# Mutations in a minibinder against ribosome-binding factor A

The target was ribosome-binding factor A from Mycoplasmatota.

Target sequence: MPKISIQKKESYYHQLIAQIINENLSEKFEVSVTAVKLSNDGSHLRVYFSFLKNDKKSLEYLENAKGFIKHKLAQQSTTYKVPELHFELDTVAKEVEKIDKLIKKIHQNDKKENQ

Starting binder: MRFKFIKKFIKHQIKLAKKAEELIKELLKRGNEELAKKVMEIYKKIVKRIRKTFRIMANIKKQRKQKD

Structure prediction before any mutation:
Amino acid sequence: MPKISIQKKESYYHQLIAQIINENLSEKFEVSVTAVKLSNDGSHLRVYFSFLKNDKKSLEYLENAKGFIKHKLAQQSTTYKVPELHFELDTVAKEVEKIDKLIKKIHQNDKKENQ
Amino acid sequence: MRFKFIKKFIKHQIKLAKKAEELIKELLKRGNEELAKKVMEIYKKIVKRIRKTFRIMANIKKQRKQKD
């Protein structure tokens, strides 16, 4: 469909992938799809995940389940060809935690200097 | 269906957004505008993720009611 924007396709896939995971994987697996990014030509989709525990092992499990996710997406998609999926970790929480630790270290030095 | 984990992640994202806001205020007080700008961009990402997650949960809920 020539007038459907990349943003609309992106939102569509985000919704479907989150739904597939929520219905089929989330009972055994604490994961959320936090963001997706569709390439400009629509052929590649980056899928960002946040996990409550064990980021590396959880991502590996999802990589092993990618075929299942692709199959479900193909069954439920009524639009064009399913894009190639690339699974990545969402680093936003780590970024905030890193800066928080830096500020806490600065606060510790301030207390030492005032005492 | 189960939204327990989605709600749990939303609560974590809200706490993370509040933490980012605190960090921005502290960095501005210390005059570190450059790092404060970085945290502002992270804050915008968190807010966007919160909004999108709410929308996804609401849409899944609507679709299940329409199937019934």

Nothing was measured in the laboratory: every structure was computed, and every effect was called from a model's assessment of the interface.

## R64K

With R64K in the binder, binding was predicted to stay about the same. R64, in the second helix, had only grazed target N22 and E23, and lysine made no lasting contact, so little seemed to depend on it. The starting binder remained the working design.

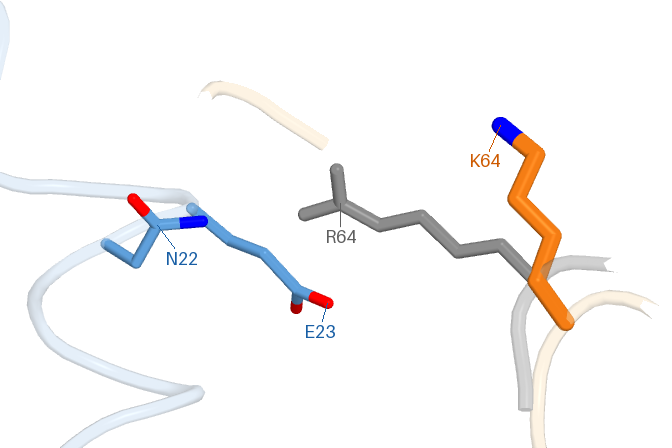
R64K beside target N22 and E23, with the old side chain in gray, the new one in orange and target residues in blue. Throughout, dashed lines are the polar contacts of just the one model drawn; the discussion ignores those that don't recur across predictions.

## R49N and R55F

The modelled interface after R49N and R55F was plausibly less stable, and the mutant was dropped. In the second helix, neutral N49 still met target T34 but lost arginine's salt bridge to target D90, a likely cost. Binder position 55 only brushed target Q15 with either side chain, while binder L16 lost target V92.

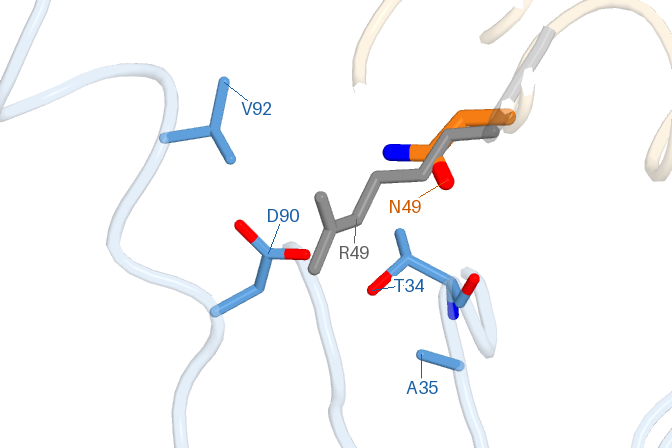
R49N with target T34, A35, D90 and V92.

## F5D and F9T

The F5D and F9T mutant was scored against the working design, and its predicted binding was judged far worse. It could not be placed reliably and was discarded. In the first helix, F5 had lain against target S26 and E30, and F9 had covered target E30 to S32 and S50 to L52. Small polar replacements probably left this surface uncovered, and aspartate may also have repelled target E30.

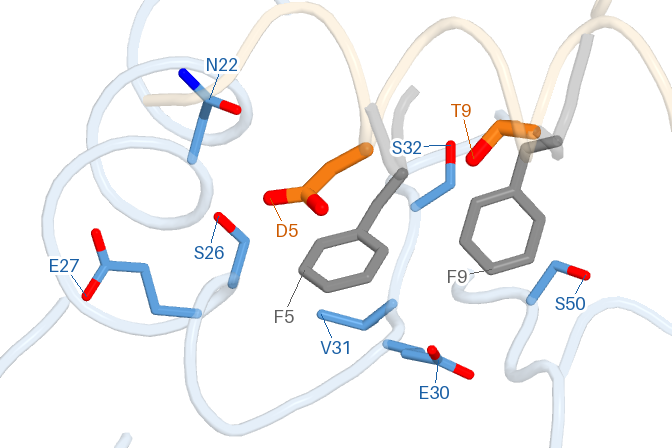
F5D and F9T, laid onto the earlier design's pose, near target S26, E30, V31, S32 and S50.

## R2H and R64S

Seemingly, R2H and R64S left the predicted affinity about the same. In the binder's opening loop, H2 rested against target E27, where arginine had skimmed target N22. Binder S64 gave up the faint contacts with target N22 and E23. Both positions appeared peripheral, and neither mutation was kept.

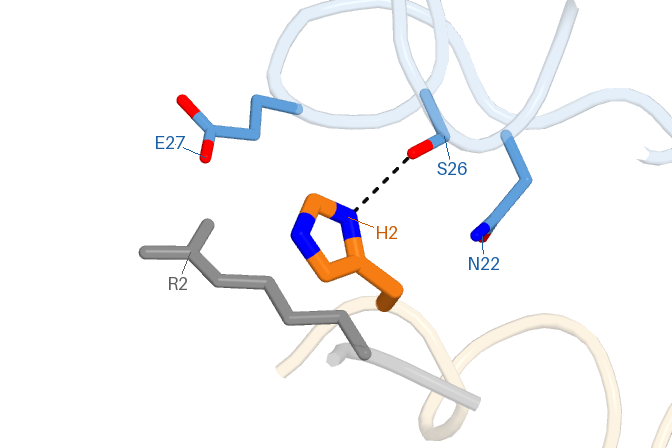
R2H with target N22, S26 and E27.

## K45L and I56L

K45L and I56L together were predicted to be detrimental to binding, and were set aside. In the second helix, L45 touched target V92 as lysine had. Binder L56 retained target H14 and Q15 but lost target A18 and a backbone hydrogen bond with Q15. Isoleucine's branching may have fitted better, although the mutations were not separated.

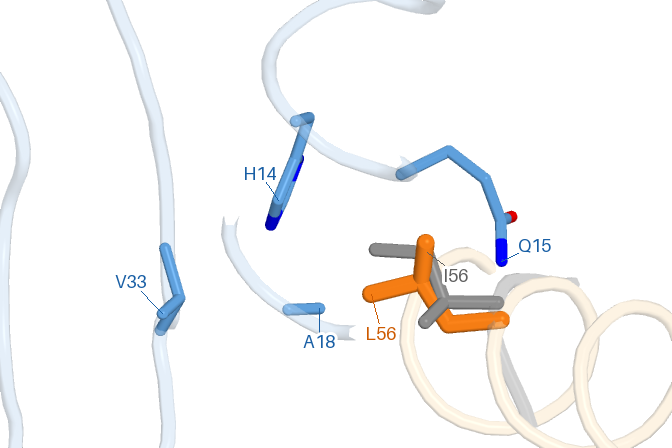
I56L with target H14, Q15, A18 and V33.

## L23M and I46W

With L23M and I46W introduced, binding was predicted to weaken sharply, and the mutant was rejected. Binder L23 had nestled against target I99, D100 and I103, and binder I46 against target V92. Bulky tryptophan might have crowded this helical face, but without a trustworthy model of the complex the cause remained open.

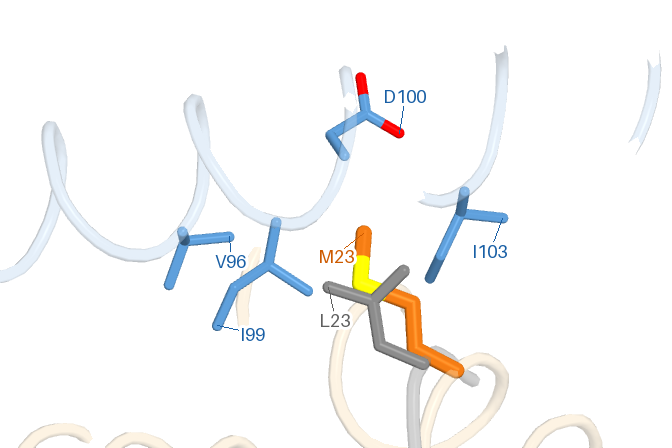
L23M with target V96, I99, D100 and I103.

## R2N

After R2N, the computed interface was plausibly as stable as before. Binder N2 lightly touched target N22 and S26, and binder M1 gained contact with N22. The loop apparently had no need of a positive charge here, and the working design stood.

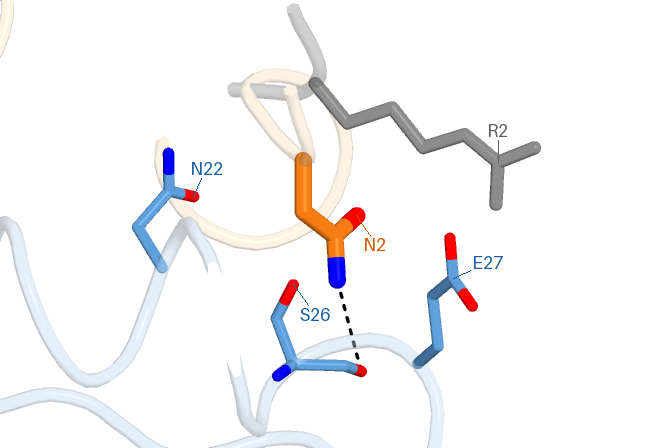
R2N with target N22, S26 and E27.

## E26D and I60H

The mutant carrying E26D and I60H was judged worse in predicted binding and was not kept. The shorter D26, in the first helix, preserved a hydrogen bond to target H107 but no longer lay against it. Binder H60 merely skirted target Q15, Q19 and N22. Binder R2 gained target N22, but binder L35 lost target I99 and binder K52 its hydrogen bond to target S11, so the cost may have been spread out.

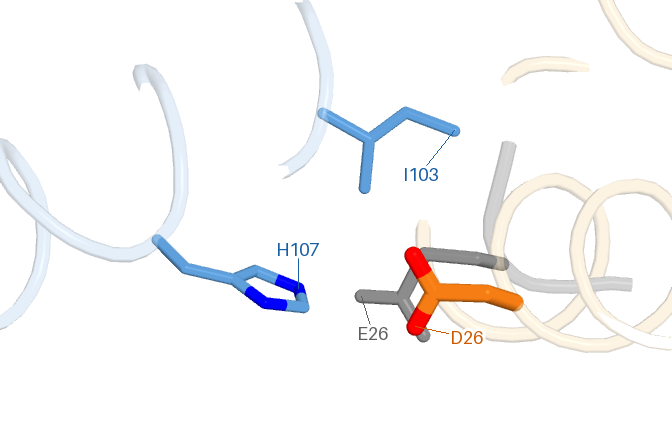
E26D with target I103 and H107.

## K19R and I56M

The K19R and I56M mutant seemingly had a far lower predicted affinity, and was discarded. Binder R19 retained target V96 and the salt bridge to target D100, though it fitted less closely against D100. Binder M56 lost target Q15, including the backbone hydrogen bond. Binder L16, L35 and K52 also lost contacts, suggesting that these conservative exchanges had unsettled the wider interface.

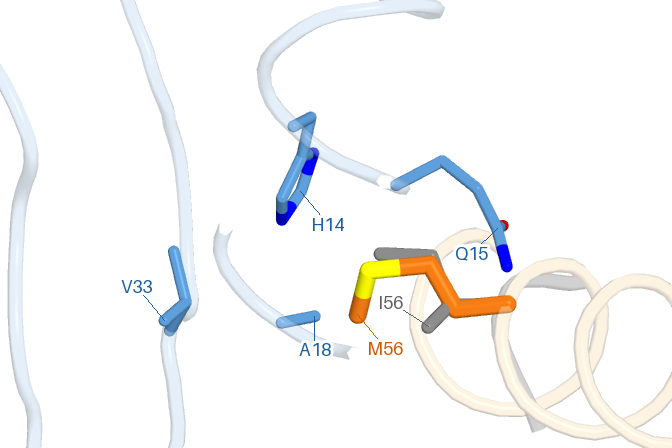
I56M with target H14, Q15, A18 and V33.

## I6M and H12R

I6M and H12R were predicted to be beneficial for binding, and the mutant became the working design. In the first helix, M6 settled against target N22, which isoleucine had scarcely reached, and R12 met target L52, where histidine had had no stable partner. The added reach of these flexible side chains may have outweighed binder K19's loss of target V96.

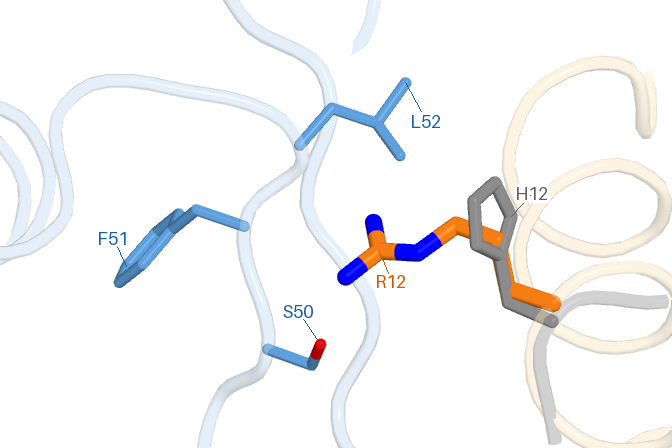
H12R with target S50, F51 and L52.

## F3E and I42R

Introducing F3E and I42R was predicted to weaken binding, and neither was retained. Binder E3 lost a faint contact with target N22. In the second helix, R42 pressed against target V92, E95 and V96, which isoleucine had only brushed, and formed a salt bridge with E95. However, binder M6, L16 and L23 lost target N22, V92 and I99, respectively. The new ion pair may have come at the expense of neighboring packing.

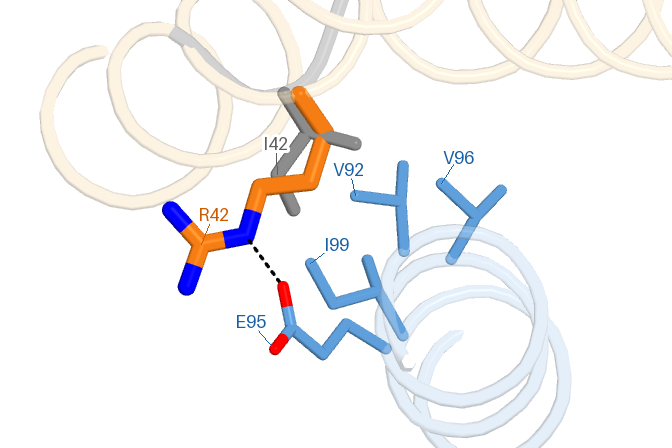
I42R with target V92, E95, V96 and I99.

## I60L

The modelled interface after I60L was plausibly more stable, and the mutation was carried forward. In the second helix, leucine kept target Q19 and added target N22, perhaps because it branches farther from the backbone. Contacts also shifted elsewhere: binder F5 gained target S50 and F51, and binder K8 traded its salt bridge to target E30 for contact with target L52. Binder M6 and R12 lost their recently acquired contacts.

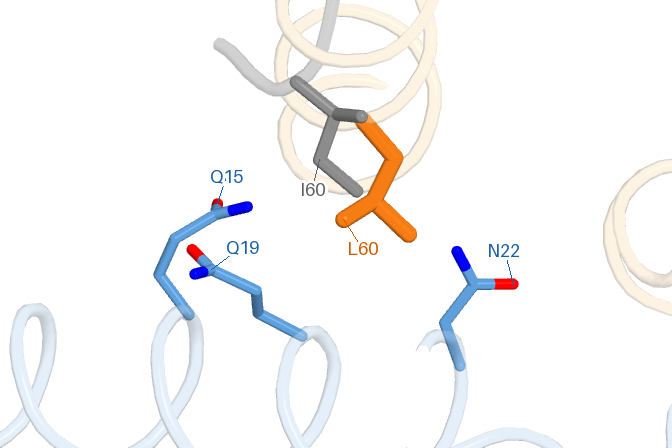
I60L with target Q15, Q19 and N22.

## I42V

When I42V was compared with the working design, its predicted binding was judged worse, so isoleucine stayed. Binder V42 leaned on target E95, whereas isoleucine had loosely bordered target V92, E95, V96 and I99. Binder R2 gained a hydrogen bond to the backbone of target N22. These contacts did not clearly explain the decline.

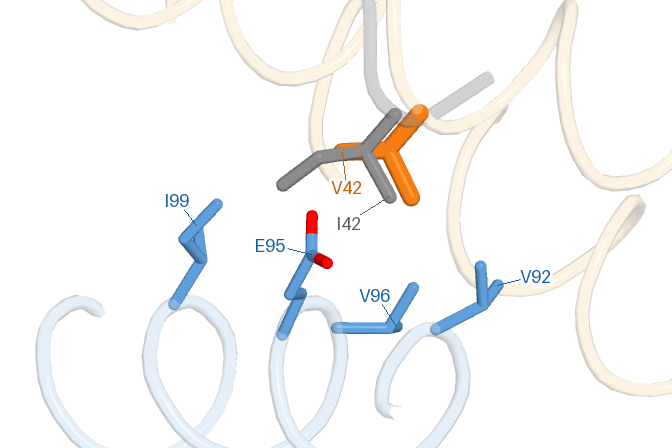
I42V with target V92, E95, V96 and I99.

## F9M and L60F

With F9M and L60F, predicted affinity was seemingly lower, and the mutant was dropped. Binder F9 had covered target S32, T34 and S50, but methionine only grazed the serines, and binder F5 also lost S50. Binder F60 added target A18 to Q19 and N22, and binder R2 and I56 gained contacts too. Losing the flat ring over the target's strands was therefore the likelier cost.

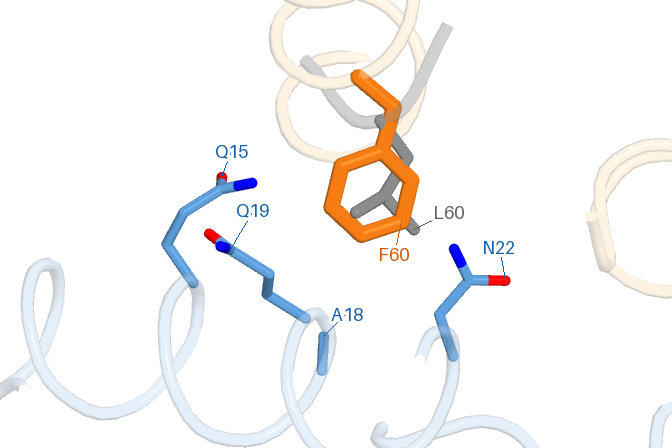
L60F with target Q15, A18, Q19 and N22.

## L23Y and K52D

L23Y and K52D were likely beneficial for predicted binding, and both entered the working design. In the first helix, Y23 retained target I99, D100 and I103 and added a hydrogen bond to D100; tyrosine's ring and hydroxyl seemed suited to this mix of nonpolar and acidic residues. Binder D52 stayed against target H14 but lost lysine's hydrogen bond to target S11.

Nearby, binder L35 gained target L102, binder I42 gained target I99, and binder K45 formed a salt bridge with target E95, while binder L16 and K19 shed some packing. Neither mutation was tested alone, so the gain belonged to the pair.

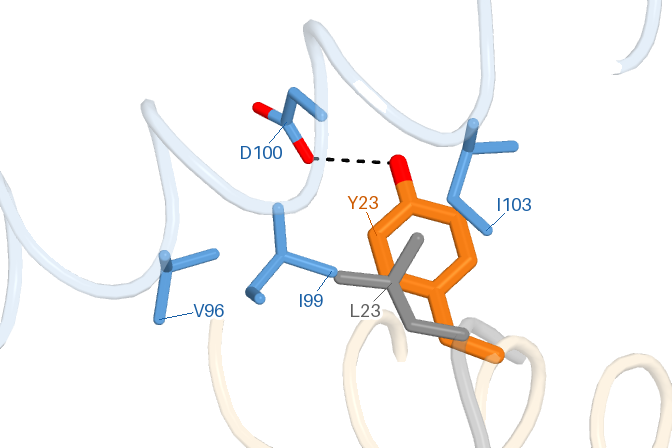
L23Y with target V96, I99, D100 and I103.

## F5P and K38L

With F5P and K38L in place, binding was expected to stay about the same, and the working design was unchanged. Binder P5 held target E30, V31 and L52 but gave up S32, S50 and F51. Binder L38 just reached target I99, where lysine had made no persistent contact. Proline may have been tolerated because it lay near the start of the helix and binder F9 remained.

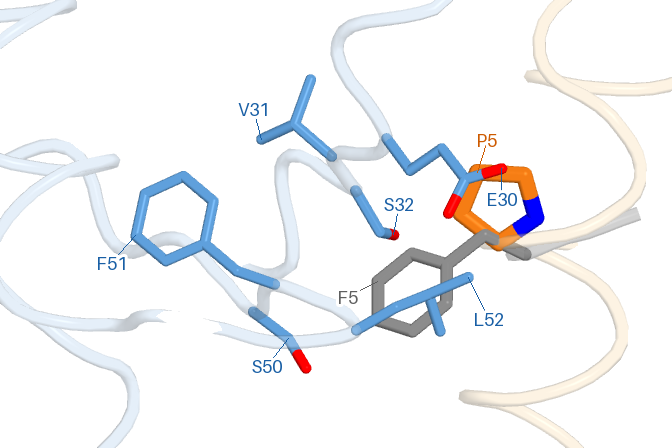
F5P with target E30, V31, S32, S50, F51 and L52.

## R2N and I42V

After R2N and I42V, the predicted interface was plausibly as stable as before, and neither was adopted. Binder position 2 moved from target E27 to E30, and binder K8 lost target L52. Binder V42 preserved isoleucine's contacts with target E95 and I99. Valine had been unfavorable earlier, so its effect apparently depended on the rest of the binder.

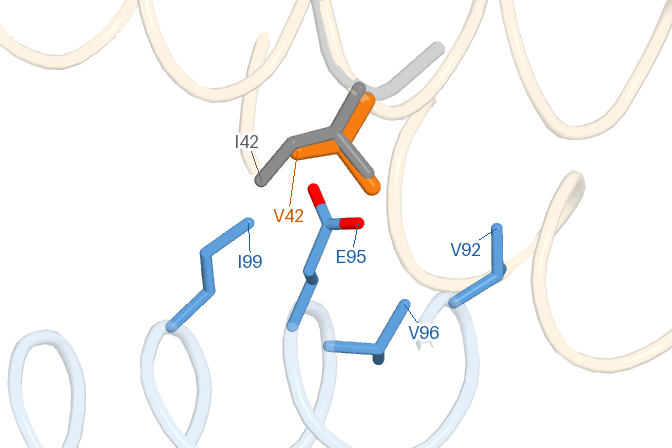
I42V with target V92, E95, V96 and I99.

## I42H and T53S

The I42H and T53S mutant was judged worse in predicted binding and was set aside. Binder H42 kept target E95 but exchanged I99 for V96, and binder S53 lost a slight contact with target S32. Although binder R2 engaged target N22, binder Y23 lost target I99, K19 its salt bridge to target D100, and K8 its contact with target L52. Like arginine, a larger polar residue at position 42 may have disturbed its neighbors.

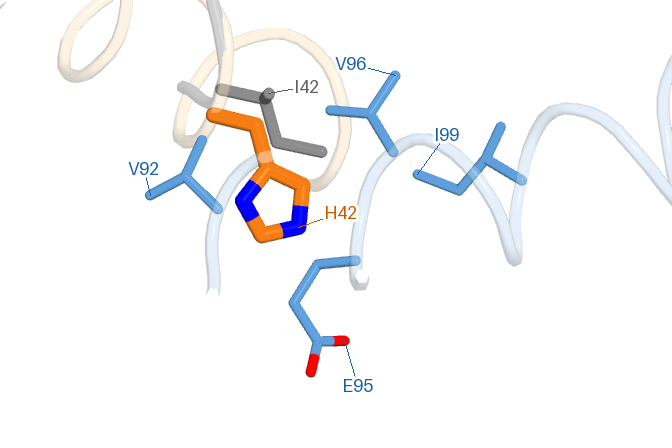
I42H with target V92, E95, V96 and I99.

## The final design

The best design carried I6M, H12R, L23Y, K52D and I60L. Its predicted binding was far better than that of the starting binder, and its interface was modelled with confidence.

Final binder: MRFKFMKKFIKRQIKLAKKAEEYIKELLKRGNEELAKKVMEIYKKIVKRIRDTFRIMANLKKQRKQKD

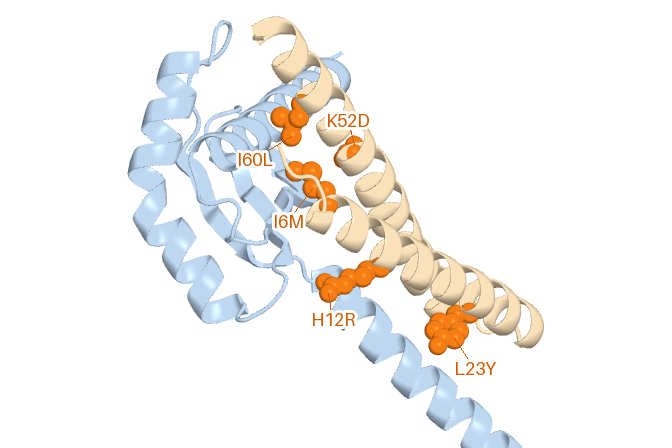
The final complex, with the target in pale blue, the binder in pale orange and side chains that differ from the start as orange spheres.

## What the predictions favored

Along the target helix from V92 to D110, the predictions favored nonpolar packing bordered by charges. Binder L16, L27, L35, V39, I42 and I46 supplied the packing, and Y23 combined it with a hydrogen bond to target D100. Basic binder residues K19, R30, K45 and R49 paired with target D100, D110, E95 and D90, respectively, while binder E26 met target H107.

Over the target's strands around S32 and S50, the models favored an aromatic ring at binder position 9; position 5 accepted phenylalanine or proline. Against the target helix from H14 to N22, they favored isoleucine at binder position 56 and leucine at 60, with binder N59 and Q63 hydrogen-bonding to target Q15 and Q19. Binder positions 2 and 64 tolerated change.

The predictions argued against small polar residues at binder positions 5 and 9 together, large polar ones at 42, tryptophan at 46, a shorter acid at 26 and removal of the charge at 49. All these warnings came from paired mutations, so each remained an inference.